# Reading a Nanobody Interface on YhcG

One tyrosine gives this site its character. It sits on a helix of YhcG, a protein from Salmonella enterica, and offers a binder both a flat aromatic ring and a polar hydroxyl.

Target, YhcG: MTNPTLAPQSDEYQQIHDGIIRLVDTARTETVRSINAIMTATYWEIGRRIVEFEQGGEARAAYGTQLIERLSVDLSQRYKRGFSTRNLWQIRTFYLCFQHIEIPQTLSDRRLRSLE

The binder is a nanobody, a single antibody domain that reaches its target mostly through three loops, CDR1 to CDR3. Both chains are numbered sequentially as shown.

Starting nanobody: EVQLVESGGGVVQPGGSLRLSCAASGSTLSDVPTAWYRQAPGKQRELVALIMFDGSPFSADSVKGRFTISRVNAKDTVYLQMNSLRPEDTALYYCYMAREAGGRPLEYWGQGTLVTVSS

Predicted structure:
């Protein structure tokens, strides 16, 4: 496993990091009745942000596995479970393979999008 | 090699229930996004339900409240419990798995199990 302190500290990294934290915190405050749809939409949106970060230029593309590894360390320090490196790779795959579905339509899409 | 095998399809009256099973060989389903899709004659394949690595389920609006996806990790099996079936649920139901290998998505489809609702 790589050294947790190797993750990049750029303003671009901090922006995606902080955005993901806001998404997760907001999702966890929703009612139990809507929690499944909210968590699924949250995972999809996290995957979207990871993929779009990777596509944002050669400097961002060079982060590769380091982005996921850094996010895993930082999110795991804040949250108890659910953000292992393995899970974040699966979240990324989820977005890539399910782009055709309108997962956010069962939630307040305005609310998730406004957290960006 | 990874194979997905669906079972549990059949003919059922409106209002009835069926449980579909998807068993994996050559791979585990325990940490992999897994889904049920369906395709009715003359229509495009559509997502019915999915289950995430942490067990978080999702169902399409057309089946919400009637269909429930679940997974039993010890059996590497994903289920679709279908209640209150309607004629429009008649379709070929496919199991689908998306897993990651070295940052690349790998997708697998079963061959499908037929569900017929009606007289």
């Amino acid at each position: 496993m790589t050294n947790p302190t190797l993750a990049p500290q750029s303003d671009e990294y901090q922006q995606i990091h902080d955005g993901i934290i806001r998404l997760v915190d907001t999702a966890r405050t929703e009612t139990v009745r809507s929690i499944n749809a909210i968590m699924t939409a949250t995972y999809w949106e996290i995957g979207r942000r990871i993929v779009e970060f990777e596509q944002g230029g050669e400097a961002r593309a060079a982060y590769g596995t380091q982005l996921i590894e850094r996010l895993s360390v930082d999110l795991s320090q804040r949250y108890k479970r659910g953000f292992s490196t393995r899970n974040l790779w699966q979240i990324r795959t989820f977005y890539l393979c399910f782009q055709h579905i309108e997962i956010p339509q069962t939630l307040s899409d305005r609310r998730l999008r406004s957290l960006e | 090699e990874v194979q997905l095998v669906e079972s549990g399809g059949g003919v059922v009256q409106p209002g009835g229930s069926l449980r579909l099973s998807c068993a994996a060989s050559g791979s585990t389903l325990s940490d992999v996004p897994t889904a049920w899709y369906r395709q009715a004659p003359g229509k495009q394949r559509e997502l019915v339900a999915l289950i995430m690595f942490d067990g978080s389920p999702f169902s399409a609006d057309s089946v919400k409240g009637r269909f429930t996806i679940s997974r039993v990790n010890a059996k590497d099996t994903v289920y679709l419990q279908m209640n209150s079936l309607r004629p429009e649920d008649t379709a070929l139901y496919y199991c689908y798995m998306a897993r990651e290998a070295g940052g690349r998505p790998l997708e697998y489809w079963g061959q499908g199990t037929l569900v017929t609702v009606s007289s």

The tyrosine is the target's Y43. In the starting model, the binder's M52, F53 and D54, all in CDR2, meet it. Nearby, the binder's D31 pairs with the target's R86, while CDR3 covers a greasier patch around the target's L96, C97 and F98.

Structures and verdicts alike are computed: each "better" or "worse" is read from a predicted complex, not from a measurement. Each candidate is compared with the parent, the best design so far.

## CDR2 beside N36 and Y43

Problem: Positions 56 and 57 sit side by side in CDR2. I'd welcome your opinion on whether S56I + P57T pushes the binder's affinity up or down.

Solution: Up, by prediction, and the pair joins the parent. S56 only grazes the target's M39, T40 and Y43, whereas I56 rests firmly against N36, M39 and Y43. P57 touches N36, and T57 hydrogen-bonds to it. A larger greasy side chain probably suits this helix, though the two mutations are not separated.

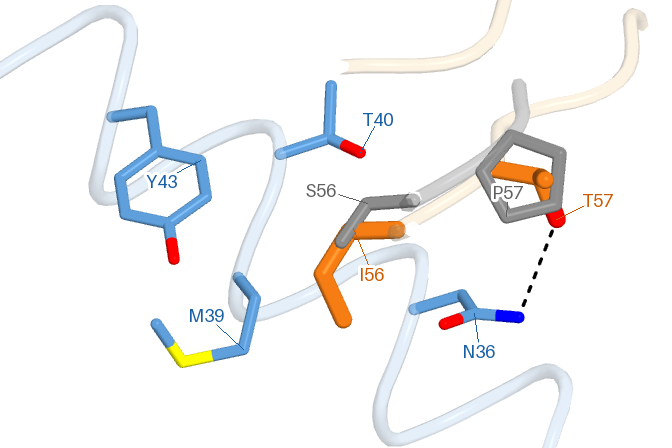
S56I and P57T beside the target's N36, M39, T40 and Y43, with the old side chains in gray, the new ones in orange and the target's residues in blue. These views use one predicted model apiece and draw its polar contacts as dashes; the text goes by what most predictions agree on, which may be fewer bonds.

Problem: Now take D31Q + I56Q, one mutation in CDR1 and one in CDR2. Is the pair harmful or helpful?

Solution: Harmful, the model suggests, so the parent stays. Q31 swaps a salt bridge with R86 for a hydrogen bond and keeps its backbone hydrogen bond to Q90. Q56 still meets N36 and M39 but loses Y43. Trading a greasy side chain for a polar one may cost contact here, but either mutation could be responsible.

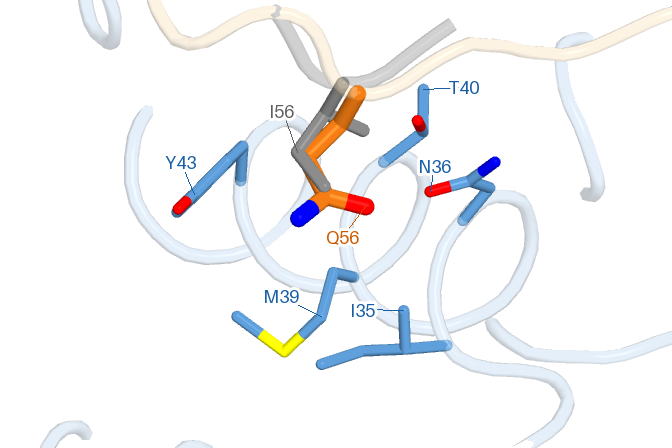
I56Q near the target's I35, N36, M39, T40 and Y43.

## CDR1 beside R86 and Q90

Problem: Position 32 lies in CDR1, next to D31. Is the V32N variant an improvement over the parent for binding the target?

Solution: Yes, a predicted improvement, and N32 is carried forward. Its own contacts don't explain why: V32 and N32 both merely brush Q90. Elsewhere, D31 settles against R86, P33 against F94, and T57 gains a backbone hydrogen bond to N36, while Y37 loses H100.

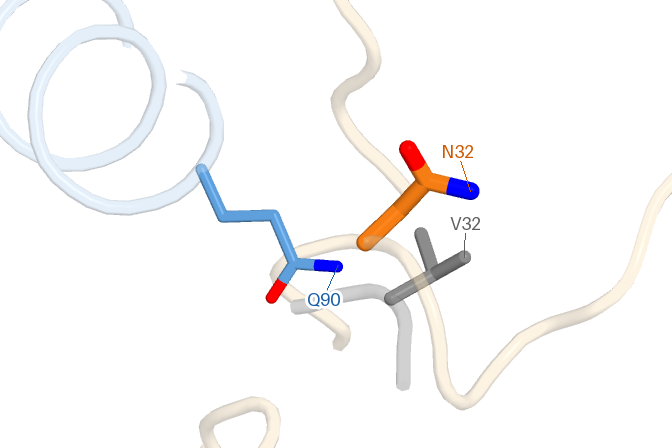
V32N near the target's Q90.

Problem: I'm deciding whether to order the D31L + F53D variant, which changes CDR1 and CDR2 together. Does it bind the target better or worse than the parent?

Solution: Much worse, by prediction, and the parent is kept. L31 loses the salt bridge with R86 but keeps backbone hydrogen bonding there. D53 forms a new salt bridge with R86, yet gives up F53's contacts with Y43, N87 and I91. A small charged group is likely a poor stand-in for an aromatic ring, though the mutations come as a pair.

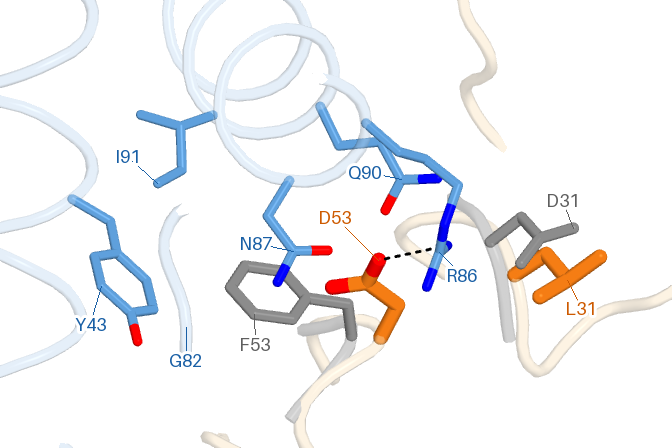
F53D and D31L near the target's Y43, G82, R86, N87, Q90 and I91.

## CDR2 and CDR3 across the helices

Problem: Return to position 56, this time alone. Does I56T push the predicted affinity up or down?

Solution: Neither direction, it seems, and the parent keeps I56. T56 still meets N36, M39 and Y43, and adds T40. Threonine is smaller and more polar, but it holds the same surface, which may be why the model tolerates it. The contacts between D31 and R86 disappear without a visible penalty.

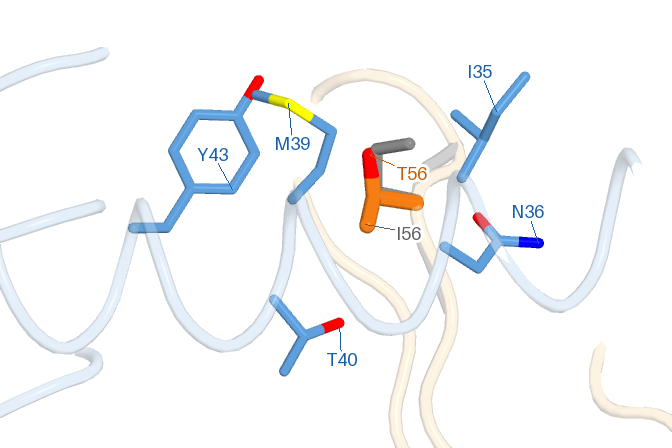
I56T near the target's I35, N36, M39, T40 and Y43.

Problem: F58P + G103L changes the end of CDR2 and a glycine in CDR3. Harmful or helpful?

Solution: Harmful, according to the prediction; the parent is unchanged. P58 keeps T40 but loses F58's contact with I103. L103 loses the backbone hydrogen bond to R92, although the neighboring G102 makes one instead. The smaller proline probably covers less greasy surface, but the leucine may share the blame.

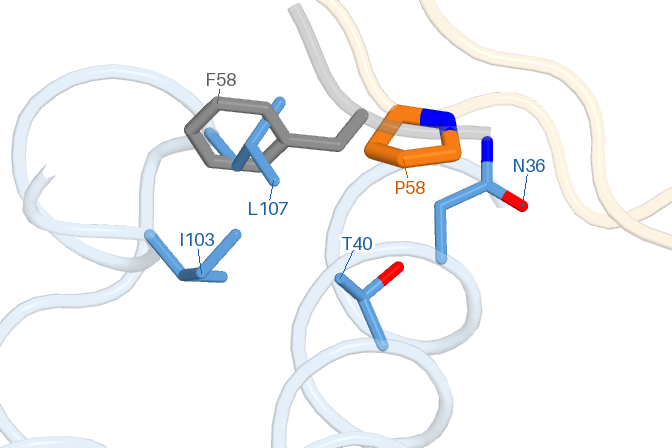
F58P near the target's N36, T40, I103 and L107.

Problem: D31E keeps a negative charge in CDR1, while D54V removes one in CDR2. Is this pair an improvement over the parent?

Solution: No, it's a predicted step backward, and the parent stands. E31 preserves every contact D31 makes with R86 and Q90. V54 loses the hydrogen bond to Y43, which valine's side chain cannot replace. That loss is a reasonable suspect, but T57's backbone hydrogen bond to N36 also goes, as does P105's contact with C97.

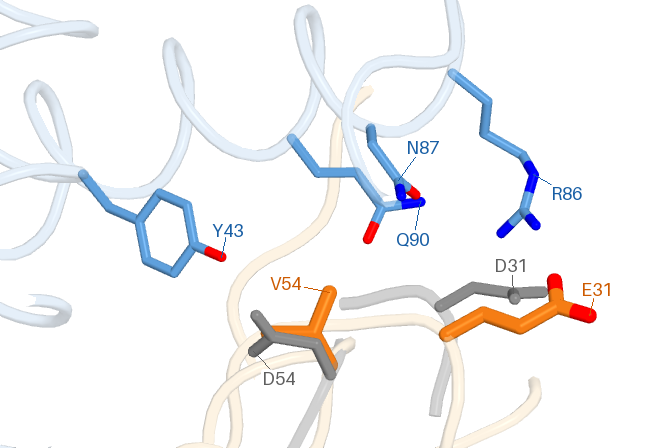
D31E and D54V near the target's Y43, R86, N87 and Q90.

Problem: D31F + G103A puts a ring in CDR1 and a single methyl group in CDR3. Would this candidate bind better or worse?

Solution: Neither; the model calls it about the same, so the parent remains. F31 gives up the salt bridge with R86 and only skims Q90. A103 keeps the backbone hydrogen bond to R92, perhaps because alanine is nearly as small as glycine. The charge pair at R86 again looks dispensable, unless the second mutation offsets its loss.

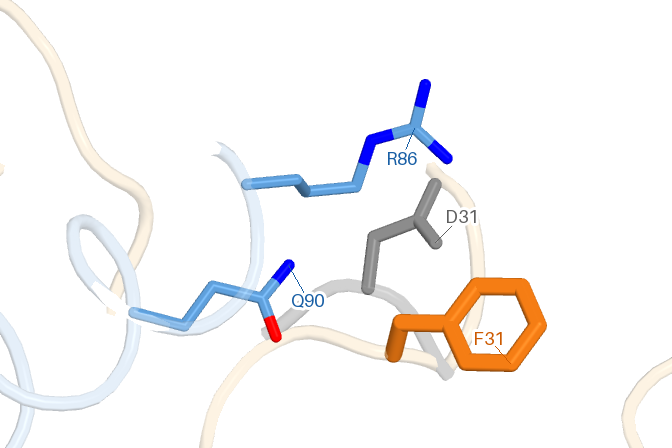
D31F near the target's R86 and Q90.

## Around R86, Y43 and F94

Problem: D31G strips a side chain from CDR1, and M52L exchanges one greasy residue for another in CDR2. Up or down?

Solution: Up, as predicted, and both mutations enter the parent. G31 loses all contact with R86 but keeps its backbone hydrogen bond to Q90. L52 holds the same two partners as M52, Y43 and F94. Leucine fits a greasy spot as methionine does, but the contacts don't show which mutation brings the gain.

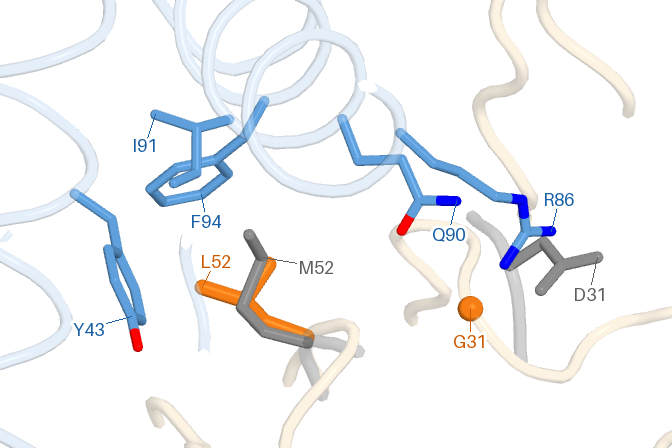
M52L and D31G near the target's Y43, R86, Q90, I91 and F94.

Problem: F53W enlarges the CDR2 ring, and P105V alters a greasy position in CDR3. Is the pair harmful or helpful?

Solution: Neither, apparently, in the model's view; the parent holds. W53 keeps Y43 and I91, trades N87 for Q90 and adds F94. V105 keeps L96 and C97 and adds T93. Both positions stay greasy, which probably explains the level result, even though P33 loses F94 and F58 loses T40.

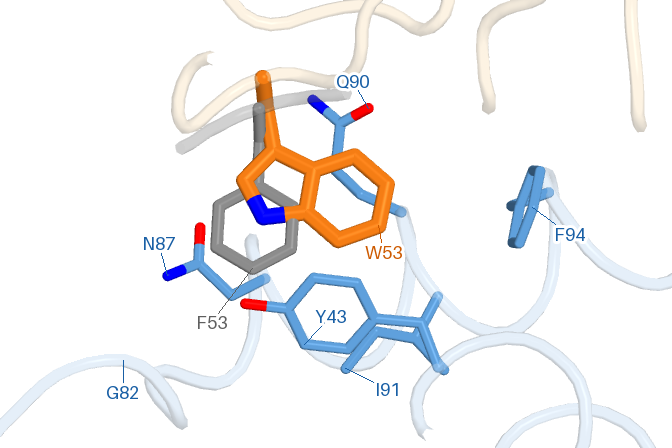
F53W near the target's Y43, G82, N87, Q90, I91 and F94.

## N36 and F98

Problem: S30H lies in CDR1 and T57S in CDR2. Is this candidate an improvement for binding the target?

Solution: No, it's predicted to be on par, and the parent stays. H30 skims R86 just as S30 does. S57 loses the side-chain hydrogen bond to N36 and the backbone one to T40, but keeps the backbone bond to N36. That surviving bond may be enough to hold this small polar position.

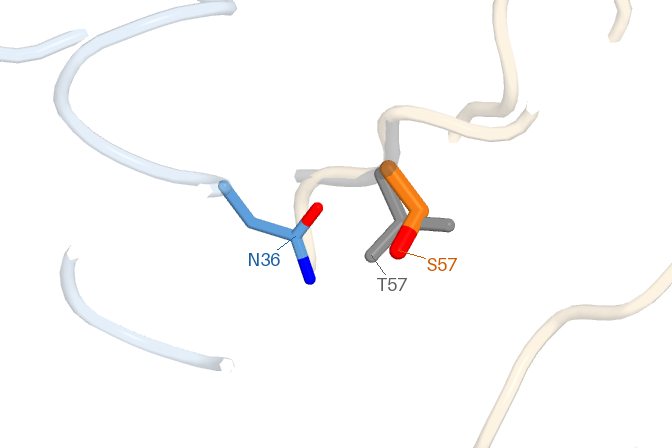
T57S near the target's N36.

Problem: Y96F removes one hydroxyl from CDR3. Does the variant bind better or worse than the parent?

Solution: About the same, by prediction, so Y96 stays. Both side chains rest against F98. The hydroxyl makes no listed contact, so the aromatic ring is probably what counts.

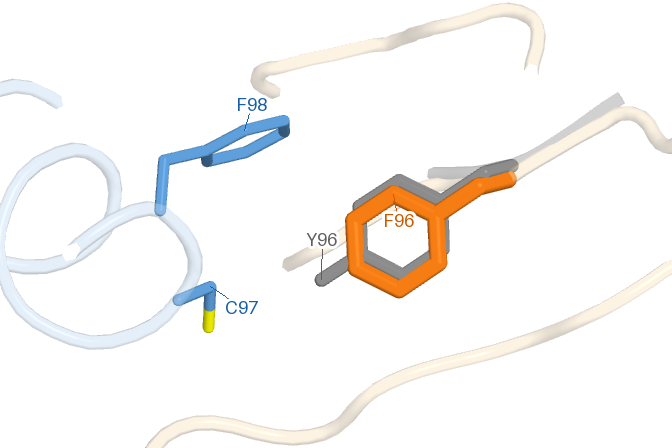
Y96F near the target's C97 and F98.

Problem: G55P + T57I places two greasy residues in CDR2. Which way does the affinity go?

Solution: Down, and by a large predicted margin; the parent is kept. I57 loses all of T57's hydrogen bonds to N36 and T40 and merely grazes both residues. D54 also loses Y43, and I56 loses N36. Losing so much polar contact at once likely hurts, but the proline may be what disturbs the loop.

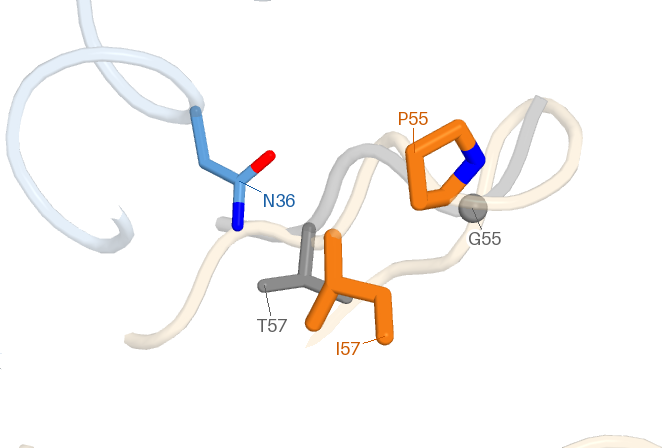
T57I and G55P near the target's N36.

## The Y43 pocket and its rim

Problem: F53K, on its own, replaces the CDR2 ring with a long, positively charged chain. Harmful or helpful?

Solution: Harmful, and strongly so in the prediction; F53 remains. The model cannot place K53 reliably, so its contacts can't be read. F53 meets Y43, N87 and I91, and a positive charge probably suits that largely greasy contact badly. Here the mutation stands alone, so the predicted loss belongs to it.

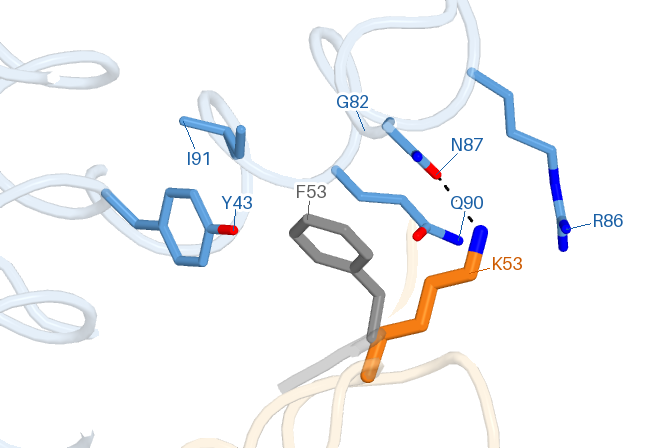
F53K near the target's Y43, G82, R86, N87, Q90 and I91.

Problem: G31M gives CDR1 a side chain again, this time a greasy one. Is it an improvement over the parent?

Solution: No, the model has it on par, so G31 stays. M31 touches R86 but loses the backbone hydrogen bond to Q90, and I56 loses N36. The new contact may roughly offset the lost ones.

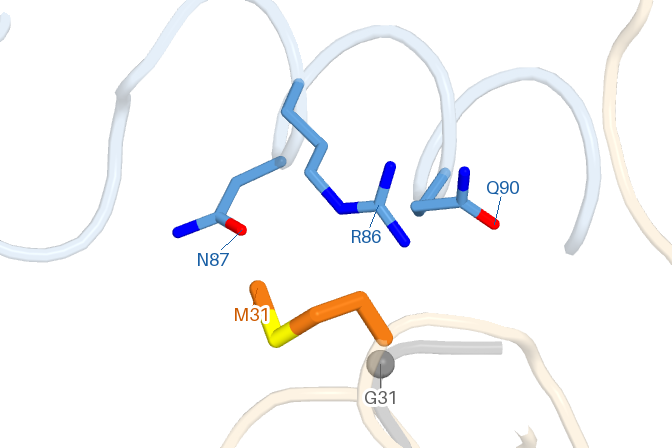
G31M near the target's R86, N87 and Q90.

Problem: I56V trims one carbon from the CDR2 side chain. Better or worse?

Solution: Neither, by prediction; I56 is retained. V56 meets the same N36, M39, T40 and Y43. The two side chains are alike in shape and greasiness, so a level result is unsurprising.

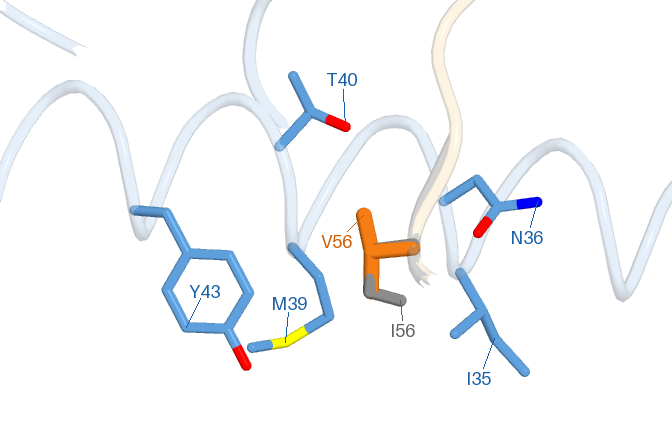
I56V near the target's I35, N36, M39, T40 and Y43.

Problem: P33S shrinks a CDR1 side chain, while F53Y adds a hydroxyl to the CDR2 ring. Up or down?

Solution: Down, in the model's estimate, and the parent stands. Y53 keeps all of F53's partners and adds Q90. S33 loses F94 and only brushes F98. Small, polar serine is probably a weaker match for those rings, but I56 also loses Y43, T57 loses its backbone bond to N36, and the pair isn't separated.

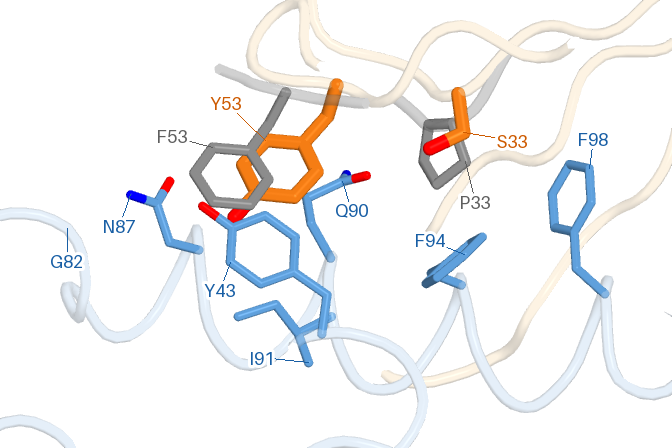
F53Y and P33S near the target's Y43, G82, N87, Q90, I91, F94 and F98.

Problem: G31H + D54I changes CDR1 and CDR2 together. Harmful or helpful?

Solution: Harmful, the prediction says, so neither is kept. H31 preserves the backbone hydrogen bond to Q90. I54 still touches Y43 but cannot hydrogen-bond to it through its side chain. That may matter, though I56 also loses Y43 and T57 loses its backbone bond to N36.

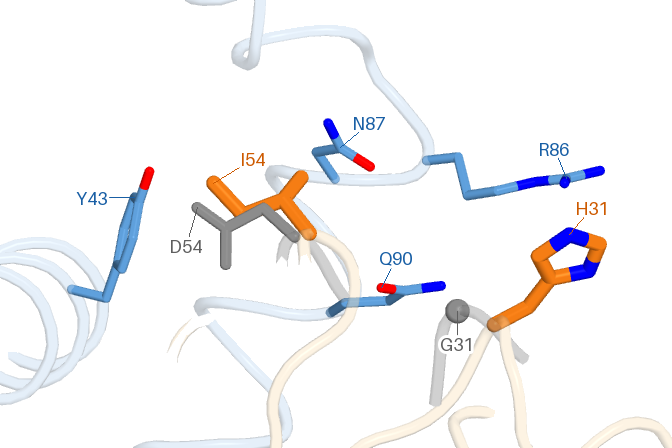
G31H and D54I near the target's Y43, R86, N87 and Q90.

Problem: D54L + T57Y changes two CDR2 positions, one facing Y43 and the other N36. Is it an improvement?

Solution: No, it's predicted to be on par, and the parent is unchanged. L54 loses Y43 entirely. Y57 keeps the backbone hydrogen bonds to N36 and T40, and its larger side chain rests on N36, which may make up for the loss.

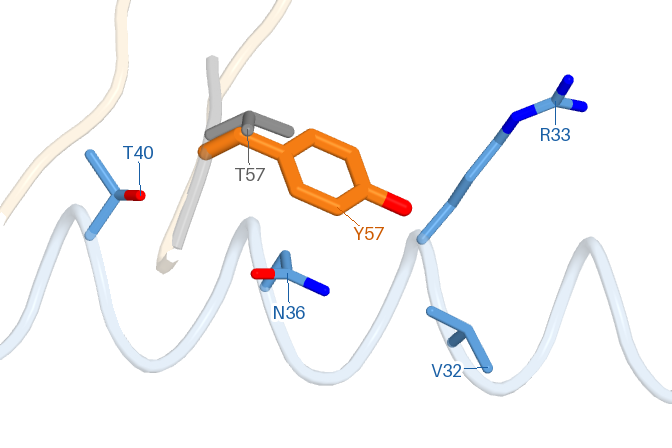
T57Y near the target's V32, R33, N36 and T40.

The last parent is therefore the best design overall. It carries S56I, P57T, V32N, D31G and M52L, and is predicted to be far better than the start, with a moderately confident interface.

Final nanobody: EVQLVESGGGVVQPGGSLRLSCAASGSTLSGNPTAWYRQAPGKQRELVALILFDGITFSADSVKGRFTISRVNAKDTVYLQMNSLRPEDTALYYCYMAREAGGRPLEYWGQGTLVTVSS

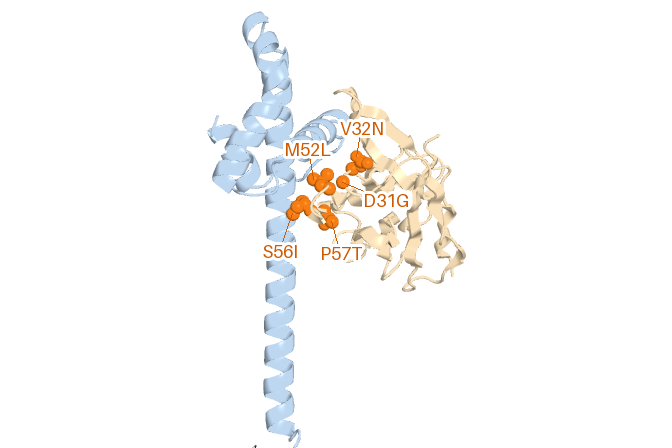
The whole final complex, with the target in pale blue, the binder in pale orange and the side chains that differ from the start as orange spheres.

## What this target wants from a binder

The predictions favor a CDR2 that lays greasy side chains over Y43 and its neighbors. Position 53 wants an aromatic ring: lysine alone is heavily penalized, and aspartate fails badly in a pair. Tryptophan holds level in a pair; tyrosine's result is clouded by P33S. Position 52 accepts leucine, and position 56 takes isoleucine, valine or threonine about equally, while glutamine appears in a losing pair.

Around N36, the backbone hydrogen bond from position 57 seems worth protecting. Serine and tyrosine keep it and hold level; candidates that lose it fare worse, always with other changes present. D54's hydrogen bond to Y43 looks useful but not essential, since the D54L pair does without it.

In CDR1, a charge facing R86 isn't required: G31 belongs to the best design, and methionine matches it. P33 is best left in place on present evidence. In CDR3, an aromatic ring at 96 suits F98, a greasy residue at 105 suits L96 and C97, and a small residue at 103 is the safer choice. F58 also appears worth keeping against I103.

Above all, avoid putting a charge at position 53, and be wary of pairing a proline at 55 with a greasy residue at 57.